Fitting a minibinder to a bifunctional adenosylcobalamin biosynthesis protein

A site that mixes nonpolar surface with charged side chains and exposed backbone poses a chemical problem: a binder must displace water without leaving polar groups unpartnered. The bifunctional adenosylcobalamin biosynthesis protein presents such a site to an 89-residue minibinder. Structures and outcomes here are all computed, with each effect judged from a model's assessment of the interface and nothing measured in a laboratory.

Target sequence: MQNADISHQGSPDRLTVVTGGARSGKSRFAEGLVRAMARPKVYIATAEGRDDEMRARIAAHRADRAAGGWQTIEAPLDLAGALSDVAPGSAVLLDCATLWLTNILLAGRDLSAETGHLLDALKQSPAEVVIVTNEVGWSIVPENALARQFRDEQGRLNQRLAAQAGRVAVVVAGLPLWLKDPETGTGTGTA

Starting binder: QSFIFSSSEFFEIIFDLVKENGYDPELDEDGYLEIYNEDGDEPDEDEVEEFLIDNFDKYVEKHFPDNKEIQEQLMLMFIRFLTLYFLDF

A model of the two together, with the target as the first chain:
């Protein structure tokens, strides 16, 4: 008799990281991955719904996903709480870690602590999670201490996510390149 | 936590920035910022992003000198704006 709650314990194989630059098609690719899993679909949105000019975009995405059988959870700050509210056996699209990071910075929260909470929640989640993040360092960043801090922290978050994830894809010009995929042995060797 | 500026106020700042530098901004039917050059053509998206990144700090320093809290809040809003406006969701 197995004593471990293995079906609920997140493993590296349950987490997929999708990253890329601006306008790369990474969110569409990540969405496709979740749809292909044939599980109850949950969208965790990190954008806030109070911005007048962005409200229609957020509402339209939410409405579109609801029509496609998605449950939407809005979690601009509390990603760990949102992940814990997801039903076991679900497939989750978490879009995106970059907006989440801006939210944490604006709230004056401890980035290291909040990142640790997110990584722990991802590890404990029994869901199949696809998280969208960005390669901010591929873009020109303003000459500003805060912008450089953001670039560096996004890079650190991406490394920690990728280390924990079972699969990692970078999307360039609409095309995925798998950087880490245990099914093919890609990226599973020691560095 | 609340932004010091509303999204509308932030878009007005972006609007003013691009107008100061010879572009012709407008909002499309979904509320997204469209930027046209002086010939009325849409520049490449990378060109628009690079322009904004190159000039946003200068604008903030010019219009909000010596107010570090406002400058930091605007920079975070700008990073958020770049993420929402130029990144896929």
């Amino acid at each position: 008799m197995q004593n471990a709650d293995i079906s609920h314990q997140g493993s590296p194989d349950r987490l997929t990281v999708v990253t890329g630059g601006a306008r790369s098609g990474k969110s569409r690719f990540a969405e496709g991955l979740v749809r292909a899993m044939a599980r109850p679909k949950v969208y965790i949105a990190t954008a806030e719904g109070r911005d007048d000019e962005m409200r229609a975009r957020i509402a339209a995405h939410r409405a579109d996903r609801a029509a496609g059988g998605w449950q939407t959870i809005e979690a601009p700050l509390d990603l760990a709480g949102a992940l814990s509210d997801v039903a076991p056996g679900s497939a989750v699209l978490l879009d995106c870690a970059t907006l989440w990071l801006t939210n944490i910075l604006l709230a004056g929260r401890d980035l290291s602590a909040e990142t640790g909470h997110l990584l722990d929640a991802l590890k404990q989640s029994p869901a199949e999670v696809v998280i969208v993040t960005n390669e901010v360092g591929w873009s020109i960043v303003p000459e500003n201490a805060l912008a450089r801090q953001f670039r560096d922290e996004q890079g650190r978050l991406n490394q920690r996510l990728a280390a924990q994830a079972g699969r990692v894809a970078v999307v360039v010009a609409g095309l995925p390149l798998w950087l880490k995929d245990p099914e093919t042995g890609t990226g599973t060797g020691t560095a | 936590q609340s932004f010091i500026f509303s999204s509308s106020e932030f878009f007005e700042i972006i609007f003013d920035l691009v107008k100061e530098n010879g572009y012709d901004p407008e909002l499309d039917e979904d509320g997204y910022l469209e930027i046209y050059n002086e010939d009325g053509d849409e520049p490449d998206e990378d060109e628009v992003e690079e322009f904004l990144i190159d000039n946003f700090d200068k604008y903030v320093e010019k219009h909000f000198p010596d107010n570090k809290e406002i400058q930091e809040q605007l920079m975070l809003m700008f990073i958020r704006f770049l993420t929402l406006y130029f990144l896929d969701f």

The binder's third helix supplies much of the starting interface, laying M75, L76, I79, T83 and L84 against a surface that includes target L99, L106, L146 and F150. Its first helix meets target D51 and E53, and its tail reaches the target segment from R23 to S27. All mutations are in the binder, and each variant is made from and compared with the running best.

The variant S2Q+E45Q+Q73E+R80L is predicted to bind far worse than the start. Binder R80 originally hydrogen-bonds to target T102 and N103, and binder E45 forms a salt bridge with target R23. Leucine cannot make those hydrogen bonds, and glutamine lacks the charge. Either loss could matter, but the model cannot place this variant reliably, so its contacts are unknown.

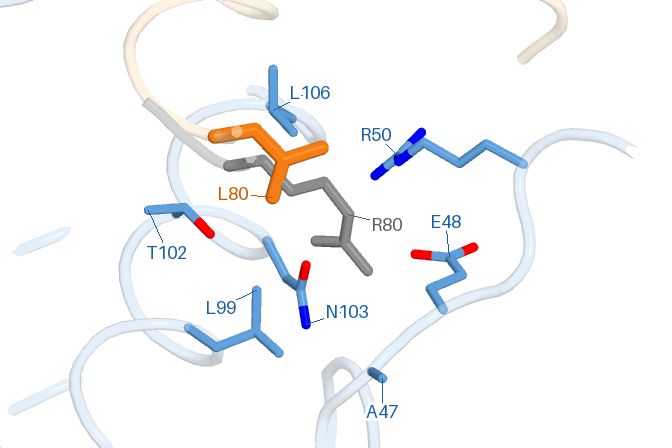
R80L is shown with the old side chain gray, the new one orange, and target residues, including L99, T102 and N103, blue. These views use one predicted model apiece and draw its polar contacts as dashes; some don't hold up in repeat predictions, and the text doesn't count them.

With F3I+F78M+F86I+F89Q, predicted binding is about unchanged, and the starting design stays. The binder shifts: position 78 leaves target P142, I86 rests against target A22, and Q89 lies against target R23. Binder D88 loses its hydrogen bonds to target G25 and S27, while binder D57 gains one to target N144. The gains and losses may roughly cancel.

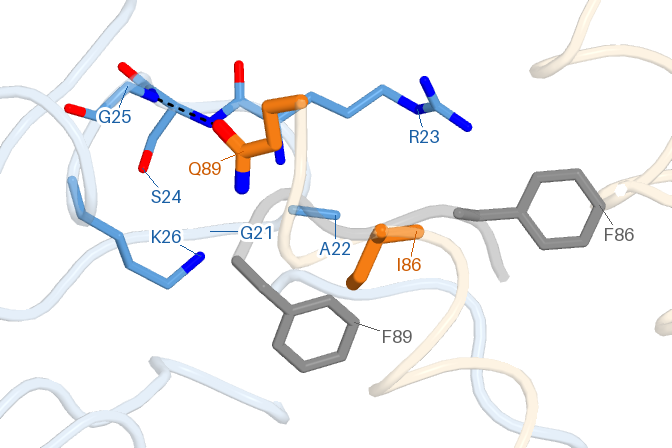
F89Q and F86I appear beside target A22, R23 and K26, with the old binder laid onto the new pose.

L84F+F89D comes out ahead in the prediction and becomes the running best. Binder L84 touches target M54 and L99; phenylalanine keeps both and also reaches target A47, R57 and I58, suggesting room that leucine leaves unfilled. Binder D89 only grazes target R23 and S27. Fuller packing at 84 is the likelier explanation, although the mutations are not tested separately.

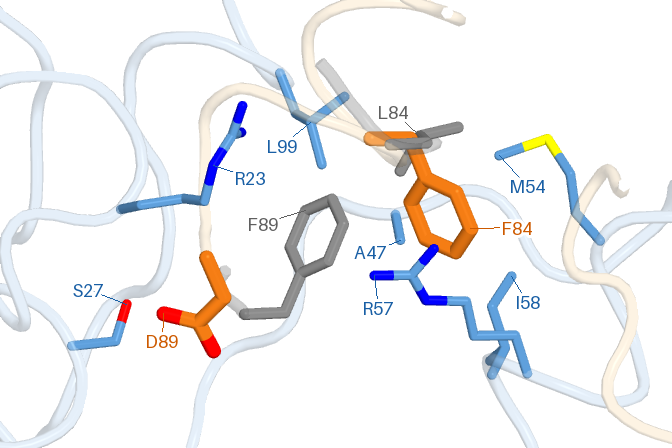
F89D and L84F are shown with target R23, S27, M54, R57 and L99, the old binder overlaid on the new pose.

E45Q+E49K+M75S+F84V is predicted to weaken binding. Valine at 84 retains only target L99, and serine at 75 gives up methionine's packing against target P142, N144 and L146. At 49, a salt bridge to target R23 gives way to a hydrogen bond with target S139. Shrinking two nonpolar side chains plausibly costs buried surface, and the charge changes may add to the loss.

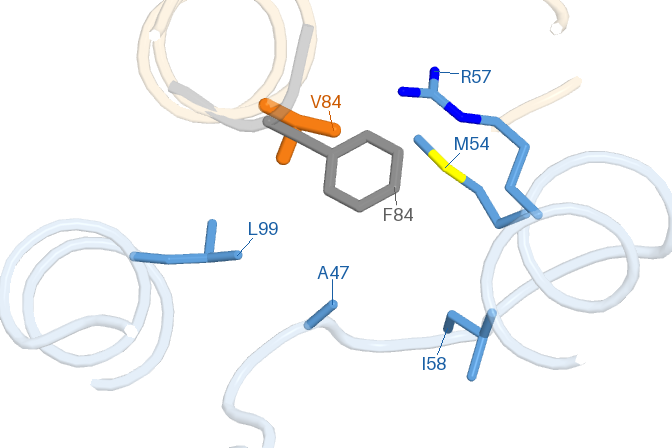
F84V is shown among target A47, M54, R57, I58 and L99.

The pair F11K+E49N is disfavored by the calculation. Lysine at 11 replaces packing on target E53 with a salt bridge, but asparagine at 49 loses the bridge to target R23. Bridges from binder D46 to target R23 and from binder R80 to target E48 also disappear. The new ion pair apparently does not repay these losses.

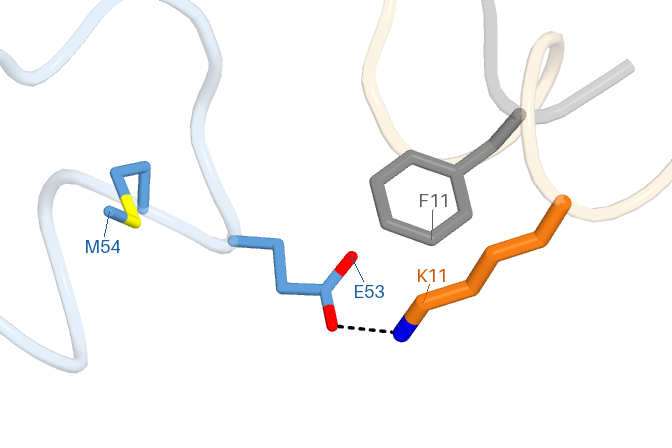
F11K is drawn beside target E53 and M54.

E50R+T83V is predicted to bind better, and both mutations are carried forward. Valine resembles threonine in shape but has a methyl in place of the hydroxyl. At 83 it keeps target T98 and L99 and adds target F150, so a nonpolar group probably suits this spot. Binder position 50 loosens its contact with target I140, while binder D89 gains a salt bridge to target K26, another possible contribution.

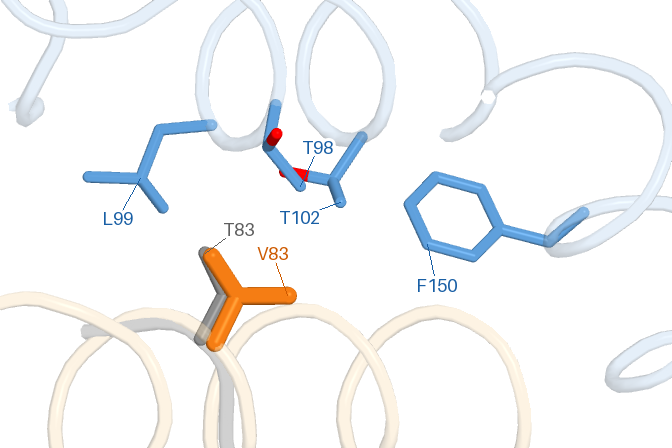
T83V appears with target T98, L99, T102 and F150.

The variant E12Q+D30N+Y32D+D88M is more likely to bind, by the model, and takes over as the running best. Binder D88 sits near target D95, acid beside acid. Methionine removes that likely repulsion and packs against target D95, C96 and L99. Target R57 also gains a salt bridge from binder D32 and a backbone hydrogen bond from binder N30, so the credit may be shared. Position 12 makes no lasting contact before or after.

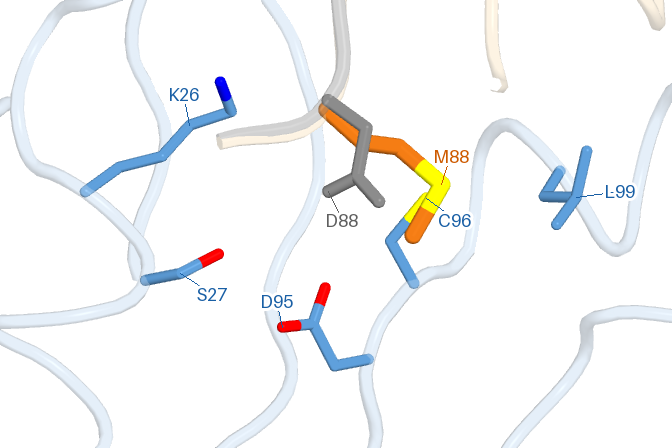
D88M is shown near target K26, D95, C96 and L99.

E26G+R80H comes out behind in the prediction. Histidine at 80 hydrogen-bonds to target T102 and N103 but forfeits arginine's salt bridges to target E48 and D51. Binder position 26 stays off the interface, although glycine could destabilize its strand. Either mutation could be responsible.

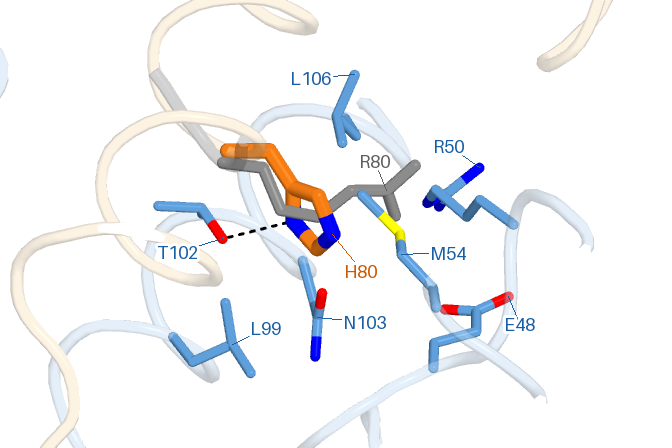
R80H is drawn with target E48, M54, T102, N103 and L106.

E29M+L76M+R80D+L82A is predicted to bind far worse. Aspartate at 80 pairs with target R50 but abandons the bridges to target E48 and D51. Methionine at 76 loses target L106, alanine at 82 no longer reaches target P142, and methionine at 29 finds no stable partner. Reversing a charge near target acids while thinning the helix's nonpolar packing may explain so large a drop.

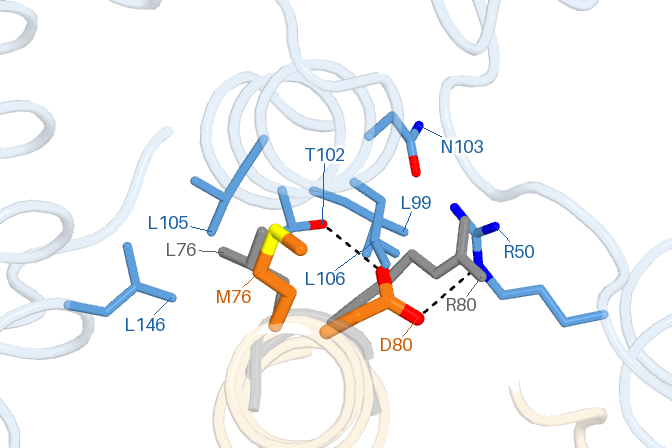
R80D and L76M appear with target R50, T102, L105, L106 and L146.

Q1S+F11K+I53A+R80H is favored by the calculation and becomes the running best. Binder S1 hydrogen-bonds to the backbone of target L106, where glutamine had no stable contact, and binder K11 trades packing for salt bridges to both target D51 and E53. Alanine at 53 keeps target P142 but releases I140, and histidine at 80 lies against target T102 and L106 without arginine's bridges. F11K and R80H each appeared earlier in a losing variant, so their setting seems to matter. Lysine may now take over the pairing with target D51 that arginine vacates.

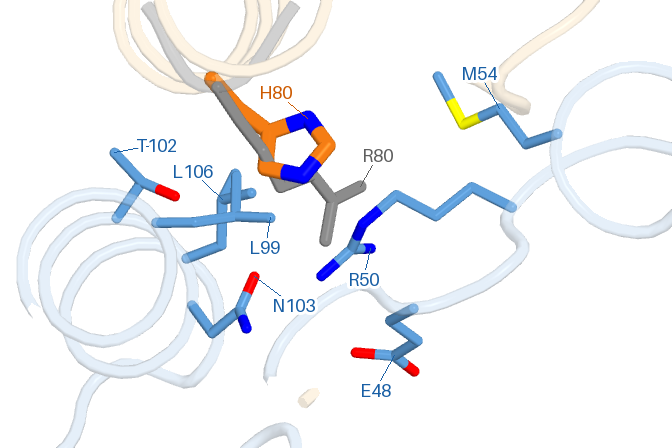
R80H is shown among target R50, L99, T102, N103 and L106.

The pair L27F+Q73L is less likely to bind, by the model. Neither position holds a contact with the target before or after. Elsewhere, binder F3 leaves target L106, and binder N30 loses its backbone hydrogen bond to target D52. The effect appears indirect, and the contacts do not reveal its cause.

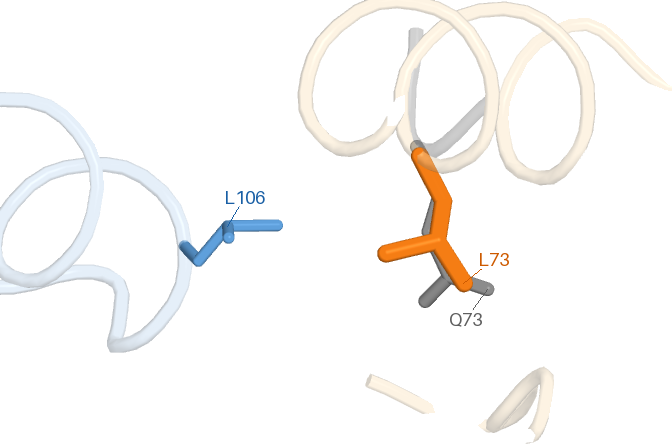
Q73L is drawn with target L106.

L27F+E49N is predicted to weaken binding. Position 49 largely withdraws from target I140, and binder N30 loses its backbone hydrogen bonds to target D52 and E53. Binder F27 again has no regular target partner. Both variants containing it disturb N30, hinting that the larger ring displaces the neighboring binder loop, though L27F is never tested alone.

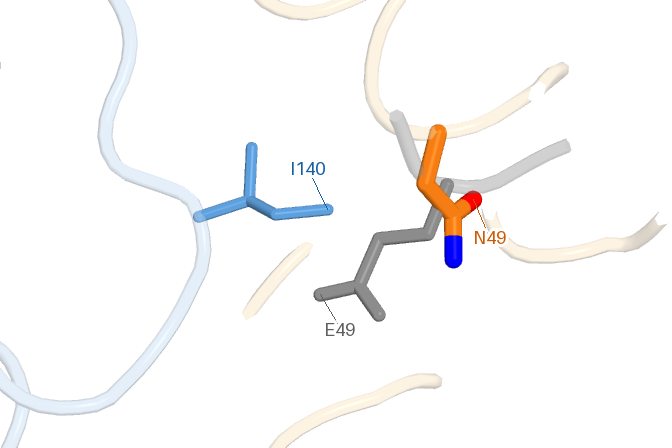
E49N is shown beside target I140.

F3I+S7D+N30S+A53P falls far behind in the prediction. Isoleucine at 3 loses phenylalanine's packing on target R50 and L106, and serine at 30 loses the backbone pairing with target D52 and E53. Aspartate at 7 gains a salt bridge to target R50 but drops serine's hydrogen bond to target D51. Proline at 53 touches target I140 and P142, yet may distort the binder's second helix. Several costs probably accumulate.

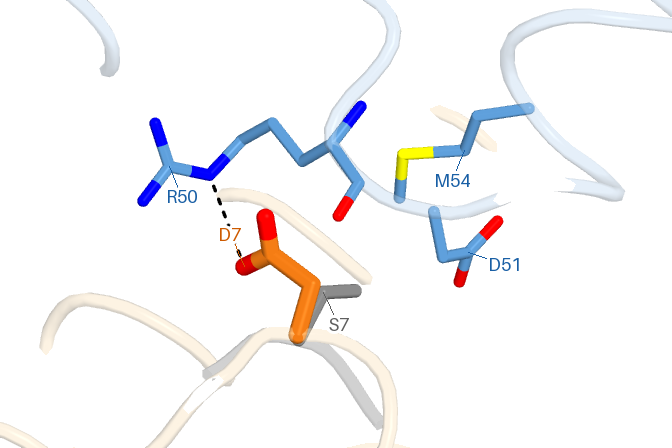
S7D appears with target R50, D51 and M54.

A53Q+M75F+Y85D+L87F is strongly disfavored by the calculation. Aspartate at 85 surrenders tyrosine's hydrogen bond to target E53 and most of its packing on target M54 and R57. The binder shifts, with Q53 reaching target V136, F75 moving from target P142 and N144 toward A147 and F150, and F87 leaving target K26 and N134 for A22 and R23. The larger side chains may not fit the previous arrangement.

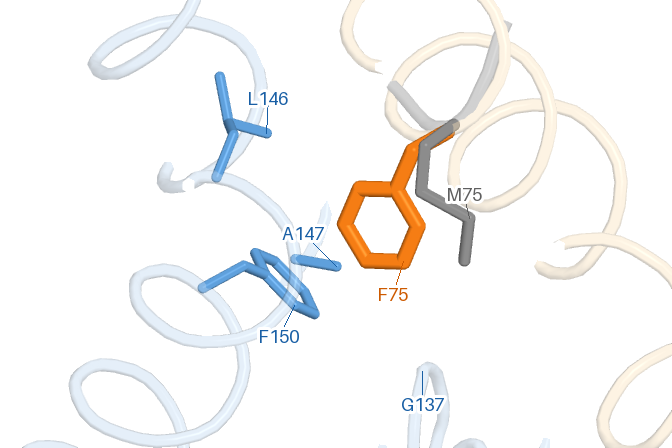
M75F is shown with target G137, L146, A147 and F150, the old binder superimposed on the new pose.

The variant S7F+K11E+L76F+L87Y is predicted to bind worse. Glutamate at 11 puts a negative charge beside target D51 and E53, probably turning attraction into repulsion. Phenylalanine at 7 loses the hydrogen bond to target D51, and phenylalanine at 76 loses target L106. Tyrosine at 87 finds new contacts with target V136, S139 and I140, apparently without making up the difference.

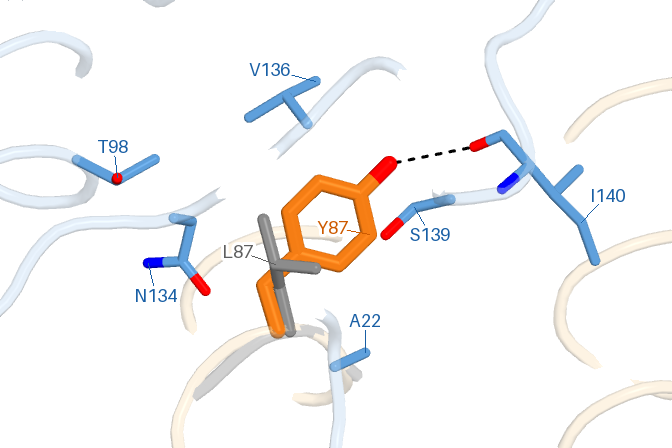
L87Y is drawn among target N134, V136, S139 and I140.

The best design overall combines L84F+F89D, E50R+T83V, E12Q+D30N+Y32D+D88M and Q1S+F11K+I53A+R80H. It is predicted to bind far better than the start, and its interface is modelled with confidence.

Final binder: SSFIFSSSEFKQIIFDLVKENGYDPELDENGDLEIYNEDGDEPDEDEVERFLADNFDKYVEKHFPDNKEIQEQLMLMFIHFLVFYFLMD

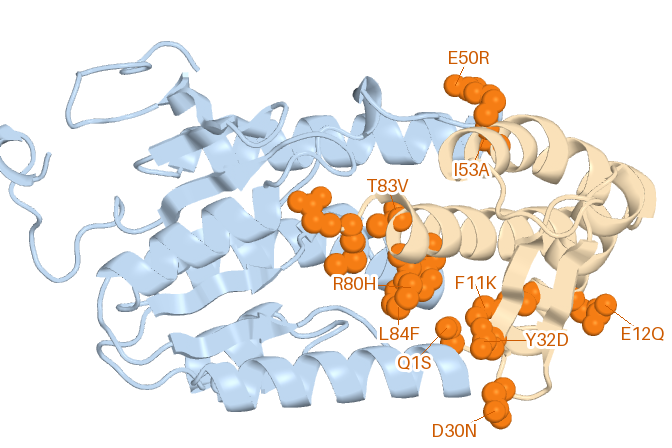
The final complex is shown with the target pale blue, the binder pale orange, and side chains that differ from the start as orange spheres.

For this target, the predictions favor a largely nonpolar helix surrounded by matched polar groups, although grouped mutations make each preference an inference. Binder M75, L76, I79 and V83 cover the surface around target L99, L106, L146 and F150. Aromatic side chains at binder 84 and 85 suit target M54 and R57, and an uncharged one at 88 suits the region near target D95 and C96. Around this core, the favored design offers a positive charge at 11 for target D51 and E53, an acid at 89 for target K26 and the nearby backbone, small hydrogen-bonding residues at 1 and 7, and a backbone at 30 placed to pair with target D52 and E53. Position 80 accommodates arginine or, in a design with lysine at 11, histidine.

The predictions argue against combinations that put acids at binder 7, 11, 80 or 85, put leucine at 80, shrink the side chains at 75, 82 or 84, remove the acid at 49, or add aromatic bulk at 27 or 87.